The target is a DUF982 domain-containing protein from the Rhizobium/Agrobacterium group.

Target sequence: MYPDLPVFIKPLEVEIDGIDQYRHAETAQDLAAMLLGGKWPKSAGGKFHTALWRSMEAIEWYVDADTARAAFVEAAHEVGMHVLPDDMAEIKKAS

Starting minibinder: MSLKERSRAKFVELYQKIMSGKLSREEIEEKIKKFLEEMEEGIKKAPEEEKASLRKLYILKKKFLLRAAEEAIERIEEAAKQ

Folding the sequences together gives this model.
């Protein structure tokens, strides 16, 4: 098994390129690239570091892709970036 | 602990150690260098068809560790300013 094979996530778009400017991600590798990119705010906190860990773990198949995706969404919210689809709105059946 | 989980633990443990604030700049640099040297040796021993993939993973882990080191070293330097 090759470590650089794409690890597909449920696709998302994150507001990282400016107001209302979304970037598409469909692999854990895409998530890692955005976290490491120059567009990620320097004011990042603990959820940023967790998202980096989880992305690497998913790339190496230690955790499932959904774990990395969830951690990434938490990191984006920590710095005020919007993520589409809104997982809370789509996942909740009663709200 | 399986070999897979020990390998996972090595990267995460180093990342967490760097972010702990308990390592000096020199210790951070030394530990990253050693980790990366061990990865390079593993790549040399790997089957040829896997080397390109392993080099991509090496670059990614290096970027992760250097990003953590940059933040940790900045914290050390800011603390020294009082």
């Amino acid at each position: 098994m090759y470590p650089d094979l794409p690890v597909f996530i449920k696709p998302l778009e994150v507001e990282i390129d400016g107001i209302d400017q979304y970037r598409h991600a469909e692999t854990a590798q895409d998530l890692a690239a955005m976290l490491l990119g120059g567009k990620w705010p320097k004011s990042a906190g603990g959820k940023f570091h967790t998202a980096l860990w989880r992305s690497m773990e998913a790339i190496e198949w230690y955790v499932d892709a959904d774990t990395a995706r969830a951690a990434f969404v938490e990191a984006a919210h920590e710095v005020g970036m919007h993520v589409l689809p809104d997982d809370m709105a789509e996942i909740k059946k009663a709200s | 602990m399986s070999l897979k989980e020990r390998s996972r633990a090595k990267f995460v443990e180093l990342y967490q150690k760097i972010m702990s604030g308990k390592l000096s700049r020199e210790e951070i640099e030394e530990k990253i260098k050693k980790f990366l040297e061990e990865m390079e040796e593993g790549i040399k021993k790997a089957p040829e068809e896997e080397k390109a993939s392993l080099r991509k993973l090496y670059i990614l882990k290096k970027k992760f560790l250097l990003r953590a080191a940059e933040e940790a070293i900045e914290r050390i330097e800011e603390a020294a300013k009082q």

All structures and outcomes here are computational predictions, not laboratory measurements.

## Round 1: Arg8Gln, Phe11Leu, Lys63Leu

On binder helix 1, Arg8 formed a salt bridge with target Glu57 and lay near Tyr62 and the like-charged Arg54, while Phe11 touched target Met56. Lys63, on helix 3, met target Leu36. The variant scored below the starting design, which remained the baseline. No reliable bound structure emerged, and the edits' effects could not be separated.

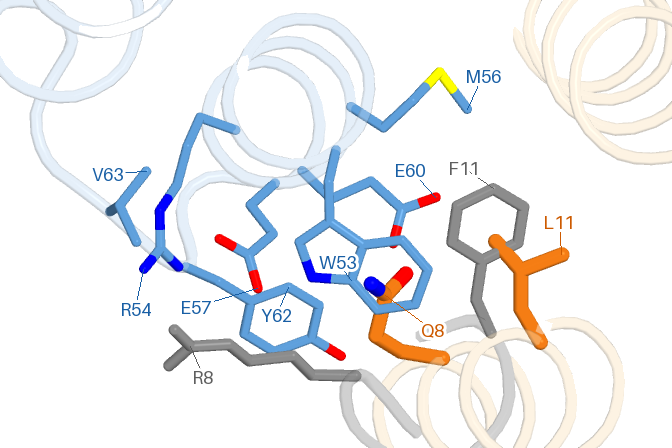
Arg8Gln and Phe11Leu near target Met56, Glu57 and Tyr62, with old side chains gray, new ones orange and target residues blue. Throughout, dashed lines are the polar contacts of just the one model drawn; only those that persist from model to model count as bonds in the text.

## Round 2: Ser53Arg, Leu54Phe, Leu57Thr

Along binder helix 3, Ser53 hydrogen-bonded to target Asp4, Leu54 grazed target Pro3, and Leu57 rested against target Pro3, Met56 and Glu60. Predicted affinity decreased. The binder's placement became uncertain, though shortening the hydrophobic Leu57 may have cost packing.

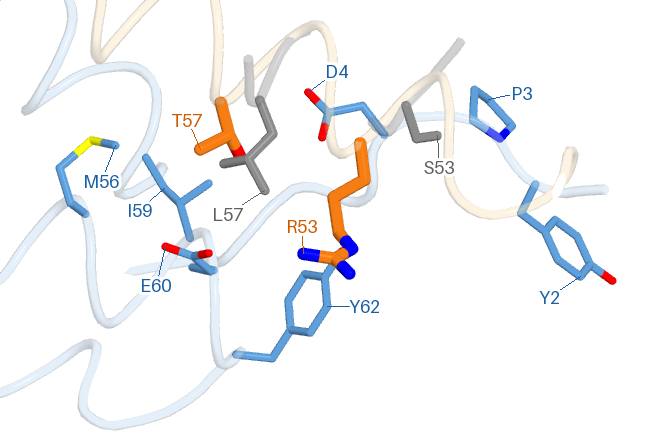
Leu57Thr and Ser53Arg near target Pro3, Asp4, Met56 and Glu60.

## Round 3: Met39Phe

Met39, on binder helix 2, had no lasting contact with the target. Predicted affinity was essentially unchanged, and the edit was dropped. Phenylalanine also stayed off the interface, although some packing shifted elsewhere.

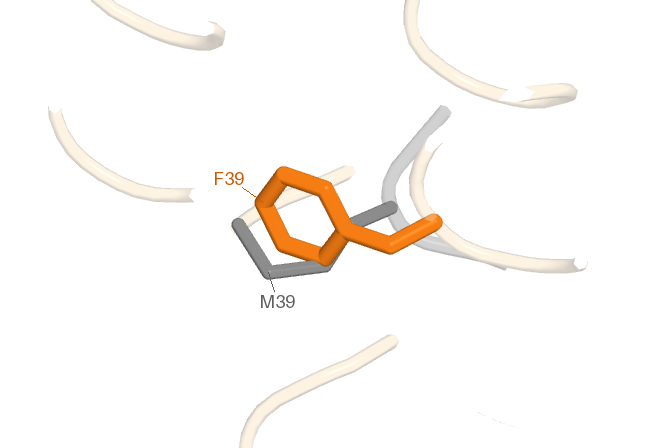
Met39Phe, with no target residue close enough to draw.

## Round 4: Tyr15Met

Tyr15, on binder helix 1, lay against target His49 and Trp53 and hydrogen-bonded to the histidine. Methionine was predicted to diminish binding sharply, and the baseline stood. The new contacts were unresolved, but methionine has neither an aromatic ring nor a hydroxyl, and either loss could matter.

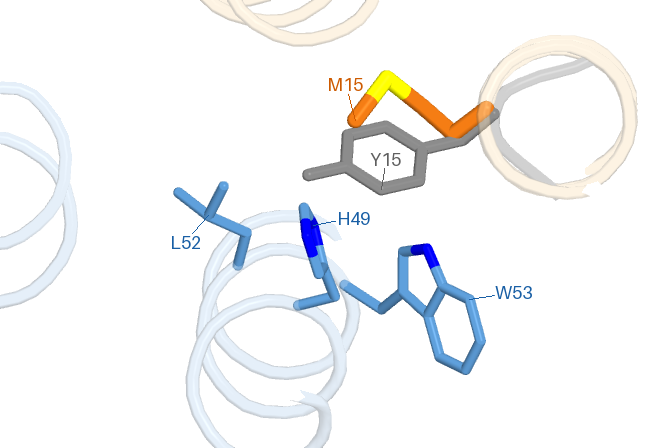
Tyr15Met laid onto the baseline's pose, beside target His49, Leu52 and Trp53.

## Round 5: Lys61Phe

From binder helix 3, Lys61 touched target Met56 and formed a salt bridge with target Glu60. The variant scored far below the baseline and was discarded. It could not be placed reliably. Lysine probably suits this spot because it offers both a hydrocarbon stem for packing and a positive charge, which phenylalanine lacks.

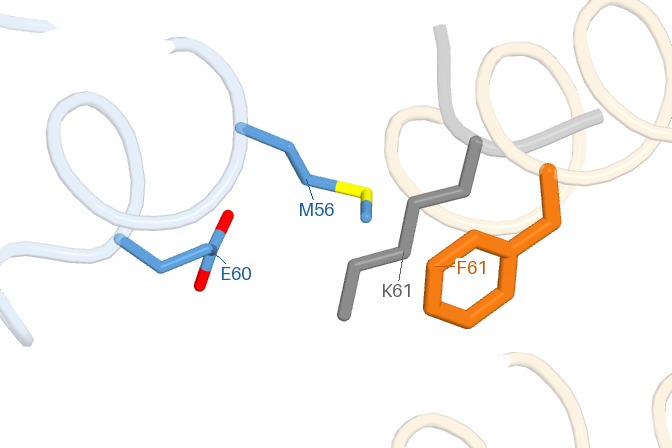
Lys61Phe beside target Met56 and Glu60.

## Round 6: Met19Leu

Met19, late in binder helix 1, leaned on target His49. Predicted affinity increased, and Leu19 joined the baseline. Leucine touched the same histidine, so the contacts did not explain the gain; its less flexible side chain may be easier to hold in place.

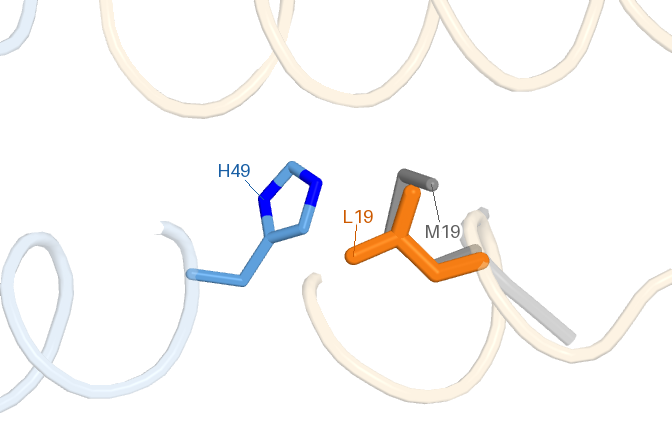
Met19Leu beside target His49.

## Round 7: Lys4Arg, Phe64Met, Glu71Asp

Lys4, early in binder helix 1, met target Tyr62 through packing and a backbone hydrogen bond. On helix 3, Phe64 covered target Ala32, Leu36, Leu52 and Met56, while Glu71 touched and hydrogen-bonded to target His49. Together the edits were predicted to stabilize the complex, and all were kept.

Arg4 only brushed the target, Met64 retained target Leu52 and Met56, and Asp71 kept the hydrogen bond. Binder Arg8 also no longer sat close to target Arg54. Reduced repulsion or methionine's adaptable shape may have helped, but no single edit could be credited.

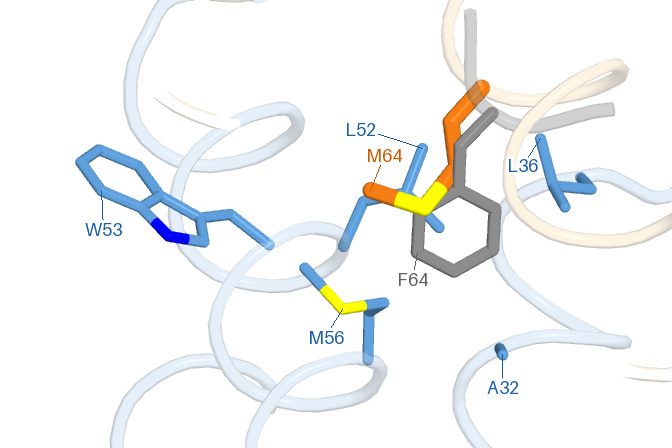
Phe64Met among target Ala32, Leu36, Leu52, Trp53 and Met56.

## Round 8: Arg4Ala, Arg8Tyr, Met64Phe

Binder Arg4 made only glancing contacts, Arg8 paired with target Glu57 and touched target Tyr62, and Met64 lay on target Leu52 and Met56. Predicted affinity decreased steeply, so nothing was carried forward. Without a dependable pose, crowding by the new aromatic rings was only a guess.

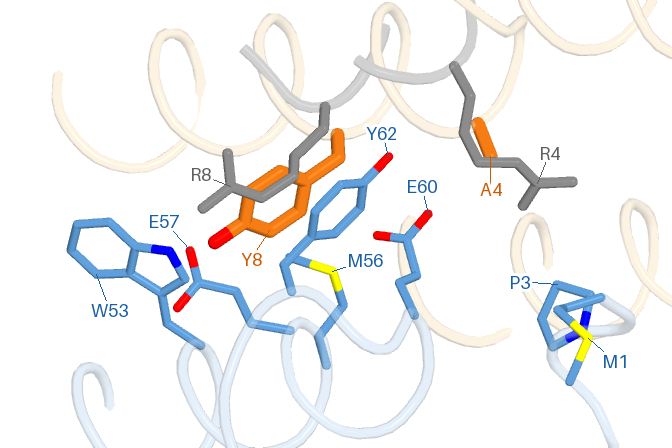
Arg8Tyr and Arg4Ala laid onto the baseline's pose, near target Glu57, Glu60 and Tyr62.

## Round 9: Arg8Ser

Binder Arg8 still held its salt bridge to target Glu57 and its contact with target Tyr62. Serine was predicted to boost binding and entered the baseline.

Ser8 hydrogen-bonded to target Glu60 and still touched Tyr62. New packing appeared between binder Arg4 and target Glu60, binder Val12 and target Glu57, and binder Tyr15 and target Leu52. A small polar residue probably let helix 1 settle more snugly, outweighing the lost salt bridge.

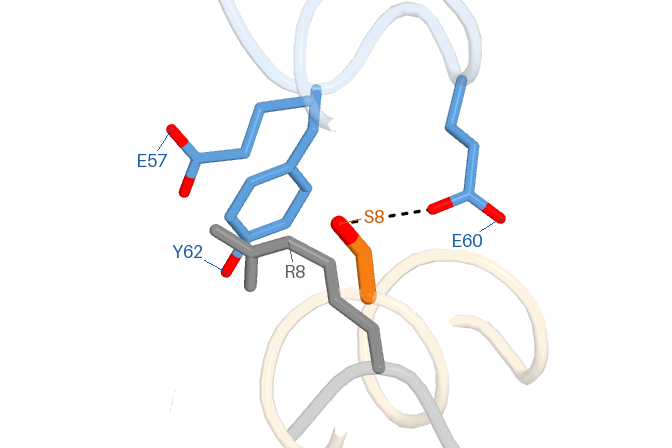
Arg8Ser beside target Glu57, Glu60 and Tyr62.

## Round 10: Ser8Arg, Leu19Met, Met64Phe

These edits restored starting residues where binder Ser8 had engaged target Glu60, Leu19 target His49, and Met64 target Leu52 and Met56. The result scored far below the baseline and was set aside. Arg8 traded the Glu60 hydrogen bond for its old salt bridge and again approached target Arg54, while Phe64 regained target Ala32 and Leu36. Recovering those contacts evidently did not offset the combined cost.

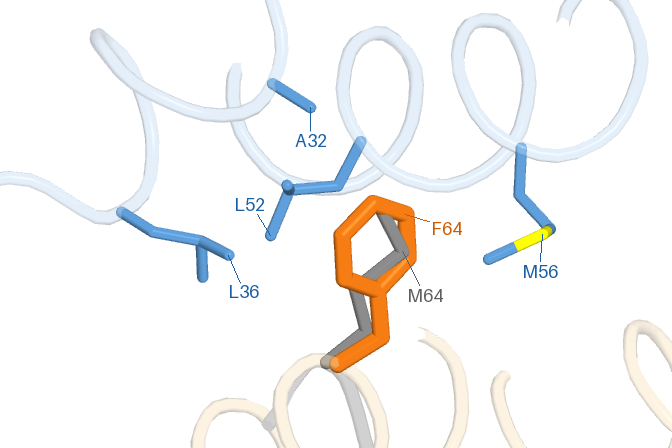
Met64Phe among target Ala32, Leu36, Leu52 and Met56.

## Round 11: Ser53Thr

Binder Ser53 now only skimmed target Pro3 and Asp4. Predicted affinity held about level, so serine stayed. Threonine packed against both loop residues and hydrogen-bonded to Asp4, suggesting that extra contact at this edge was worth little.

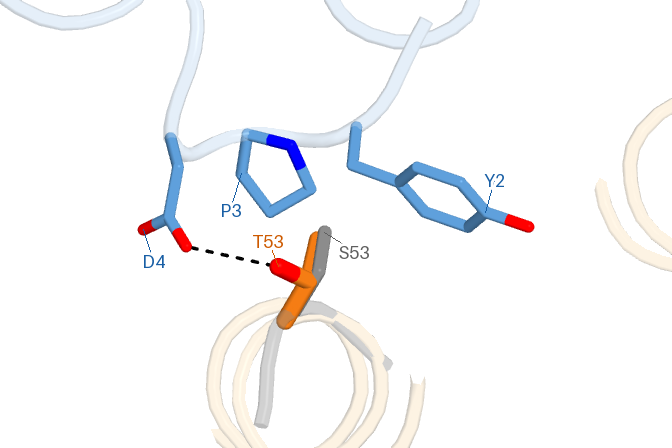
Ser53Thr beside target Tyr2, Pro3 and Asp4.

## Round 12: Phe11Thr, Arg67Val, Asp71Tyr

Binder Phe11 touched target Met56; on helix 3, Arg67 lay against target Phe48 and Asp71 hydrogen-bonded to target His49. The combination was predicted to destabilize the complex and was not kept. Thr11 lost steady contact, Val67 reached target Phe48 and Leu52, and Tyr71 touched His49 without a hydrogen bond. The losses at positions 11 and 71 may have outweighed the added packing.

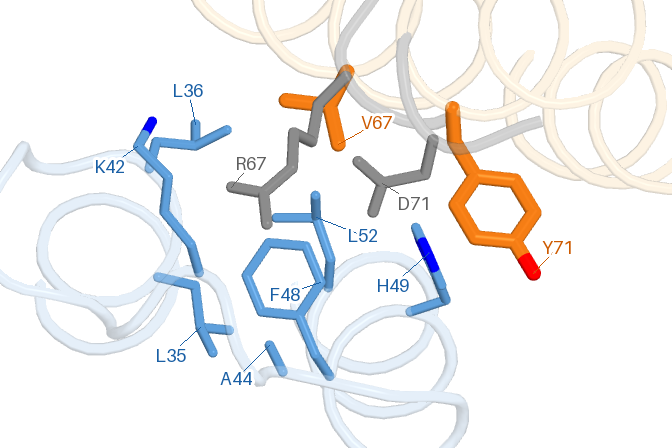
Arg67Val and Asp71Tyr near target Phe48, His49 and Leu52.

## Round 13: Val12Gly

Val12, midway along binder helix 1, nestled against target Trp53 and Glu57. With glycine, predicted affinity decreased, so valine remained. Gly12 scarcely reached Trp53, and binder Arg4, Tyr15 and Gln16 also lost contacts. Removing the side chain probably left a gap, and glycine may have loosened the helix.

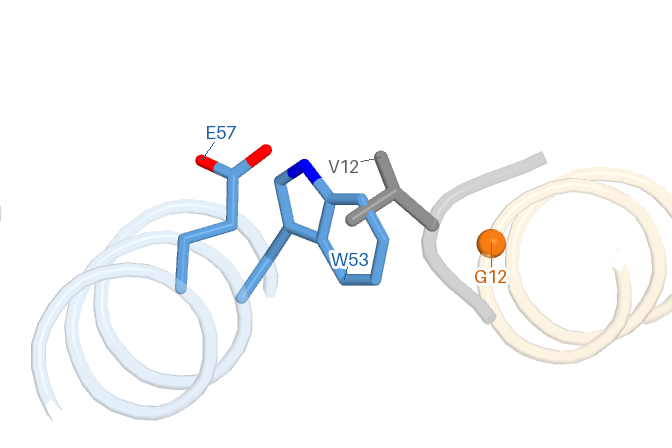
Val12Gly beside target Trp53 and Glu57.

## Round 14: Ser8Arg, Val12Gln, Leu19Tyr

Along binder helix 1, Ser8 met target Glu60 and Tyr62, Val12 met target Trp53 and Glu57, and Leu19 met target His49. A large decrease in predicted affinity left the baseline in place. Arg8 lost the Glu60 hydrogen bond and sat near target Arg54, Gln12 kept only Trp53, and Tyr19 stayed on His49. The larger side chains may have prevented the helix from seating closely.

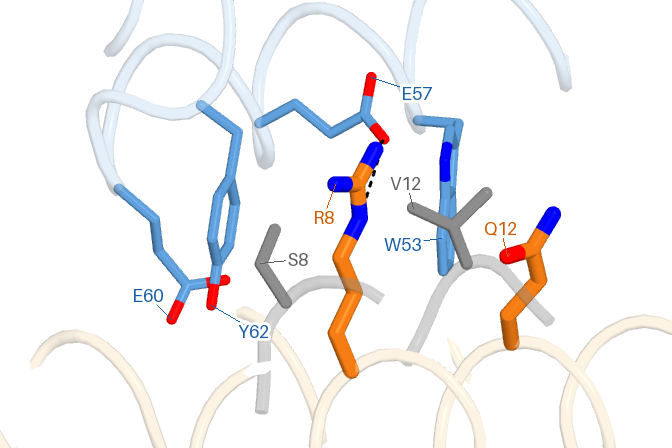
Ser8Arg and Val12Gln near target Trp53, Glu57, Glu60 and Tyr62.

## Round 15: Arg4Val, Val12Ile, Leu60Val

Binder Arg4 touched target Glu60, Val12 touched target Trp53 and Glu57, and Leu60, on helix 3, spanned target Ala32 and Met56. The variant scored below the baseline and was dropped. Ile12 kept both partners, but Val4 hardly reached Glu60 and Val60 lost Ala32. The new valines may have been too short.

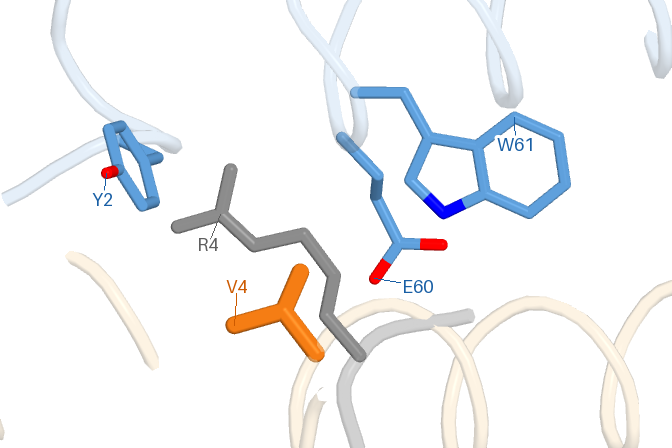
Arg4Val near target Tyr2, Glu60 and Trp61.

## Round 16: Glu27Gln

Glu27, on binder helix 2, had no persistent target partner. The edit scored about level with the baseline and was not adopted. Glutamine found no partner either, so this charge probably mattered little to the interface.

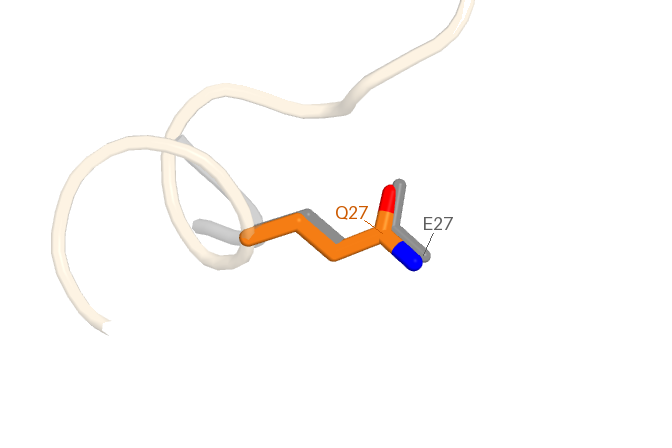
Glu27Gln, with no target residue near enough to show.

## Round 17: Ser8Asn, Leu19Phe, Ile59Tyr

Binder Ser8 hydrogen-bonded to target Glu60, Leu19 touched target His49, and Ile59, on helix 3, made no regular target contact. The edits were predicted to diminish binding greatly and were discarded. Asn8 kept its packing but lost the hydrogen bond, Phe19 additionally reached target Gly46, and Tyr59 stayed off the interface. The lost bond or the added bulk could have been responsible.

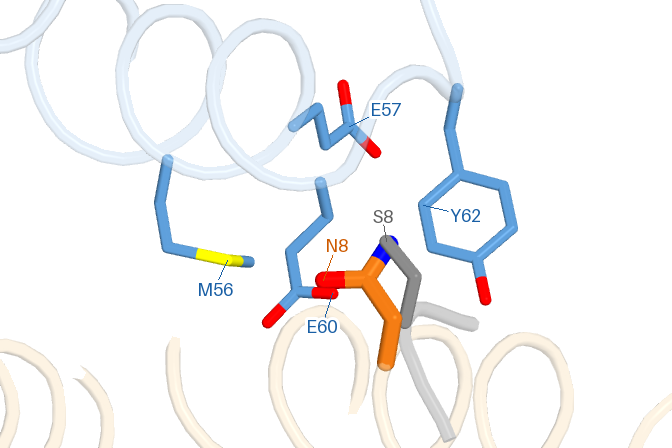
Ser8Asn near target Met56, Glu57, Glu60 and Tyr62.

## What the target wants

The best design came from round 9 and scored far above the start, carrying Lys4Arg, Arg8Ser, Met19Leu, Phe64Met and Glu71Asp.

Final sequence: MSLRERSSAKFVELYQKILSGKLSREEIEEKIKKFLEEMEEGIKKAPEEEKASLRKLYILKKKMLLRAAEDAIERIEEAAKQ

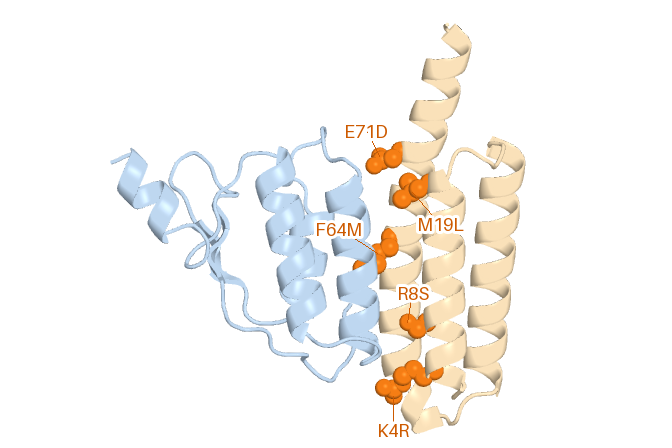
The final complex, with the target pale blue, the binder pale orange and side chains that differ from the start as orange spheres.

The predictions favored binder helices 1 and 3 fitting closely against the target's Phe48 to Tyr62 stretch. On helix 1, single edits supported a small hydrogen-bonding serine at 8 facing target Glu60, a compact hydrophobic side chain at 12 against target Trp53, and tyrosine at 15 and leucine at 19 around target His49. On helix 3, they supported a positive lysine at 61 beside target Glu60.

Less certainly, combined edits favored hydrophobic binder residues around target Met56: Phe11, Leu57, Leu60 and a flexible Met64. They also suggested keeping a long side chain at 4 and a hydrogen-bond partner for target His49 at 71.

The predictions argued against glycine at 12 and against giving up Tyr15 or Lys61. Every combination that enlarged Ser8 or put an aromatic ring at 19 scored far lower, while the helix 2 edits and extra contact at position 53 offered no predicted gain.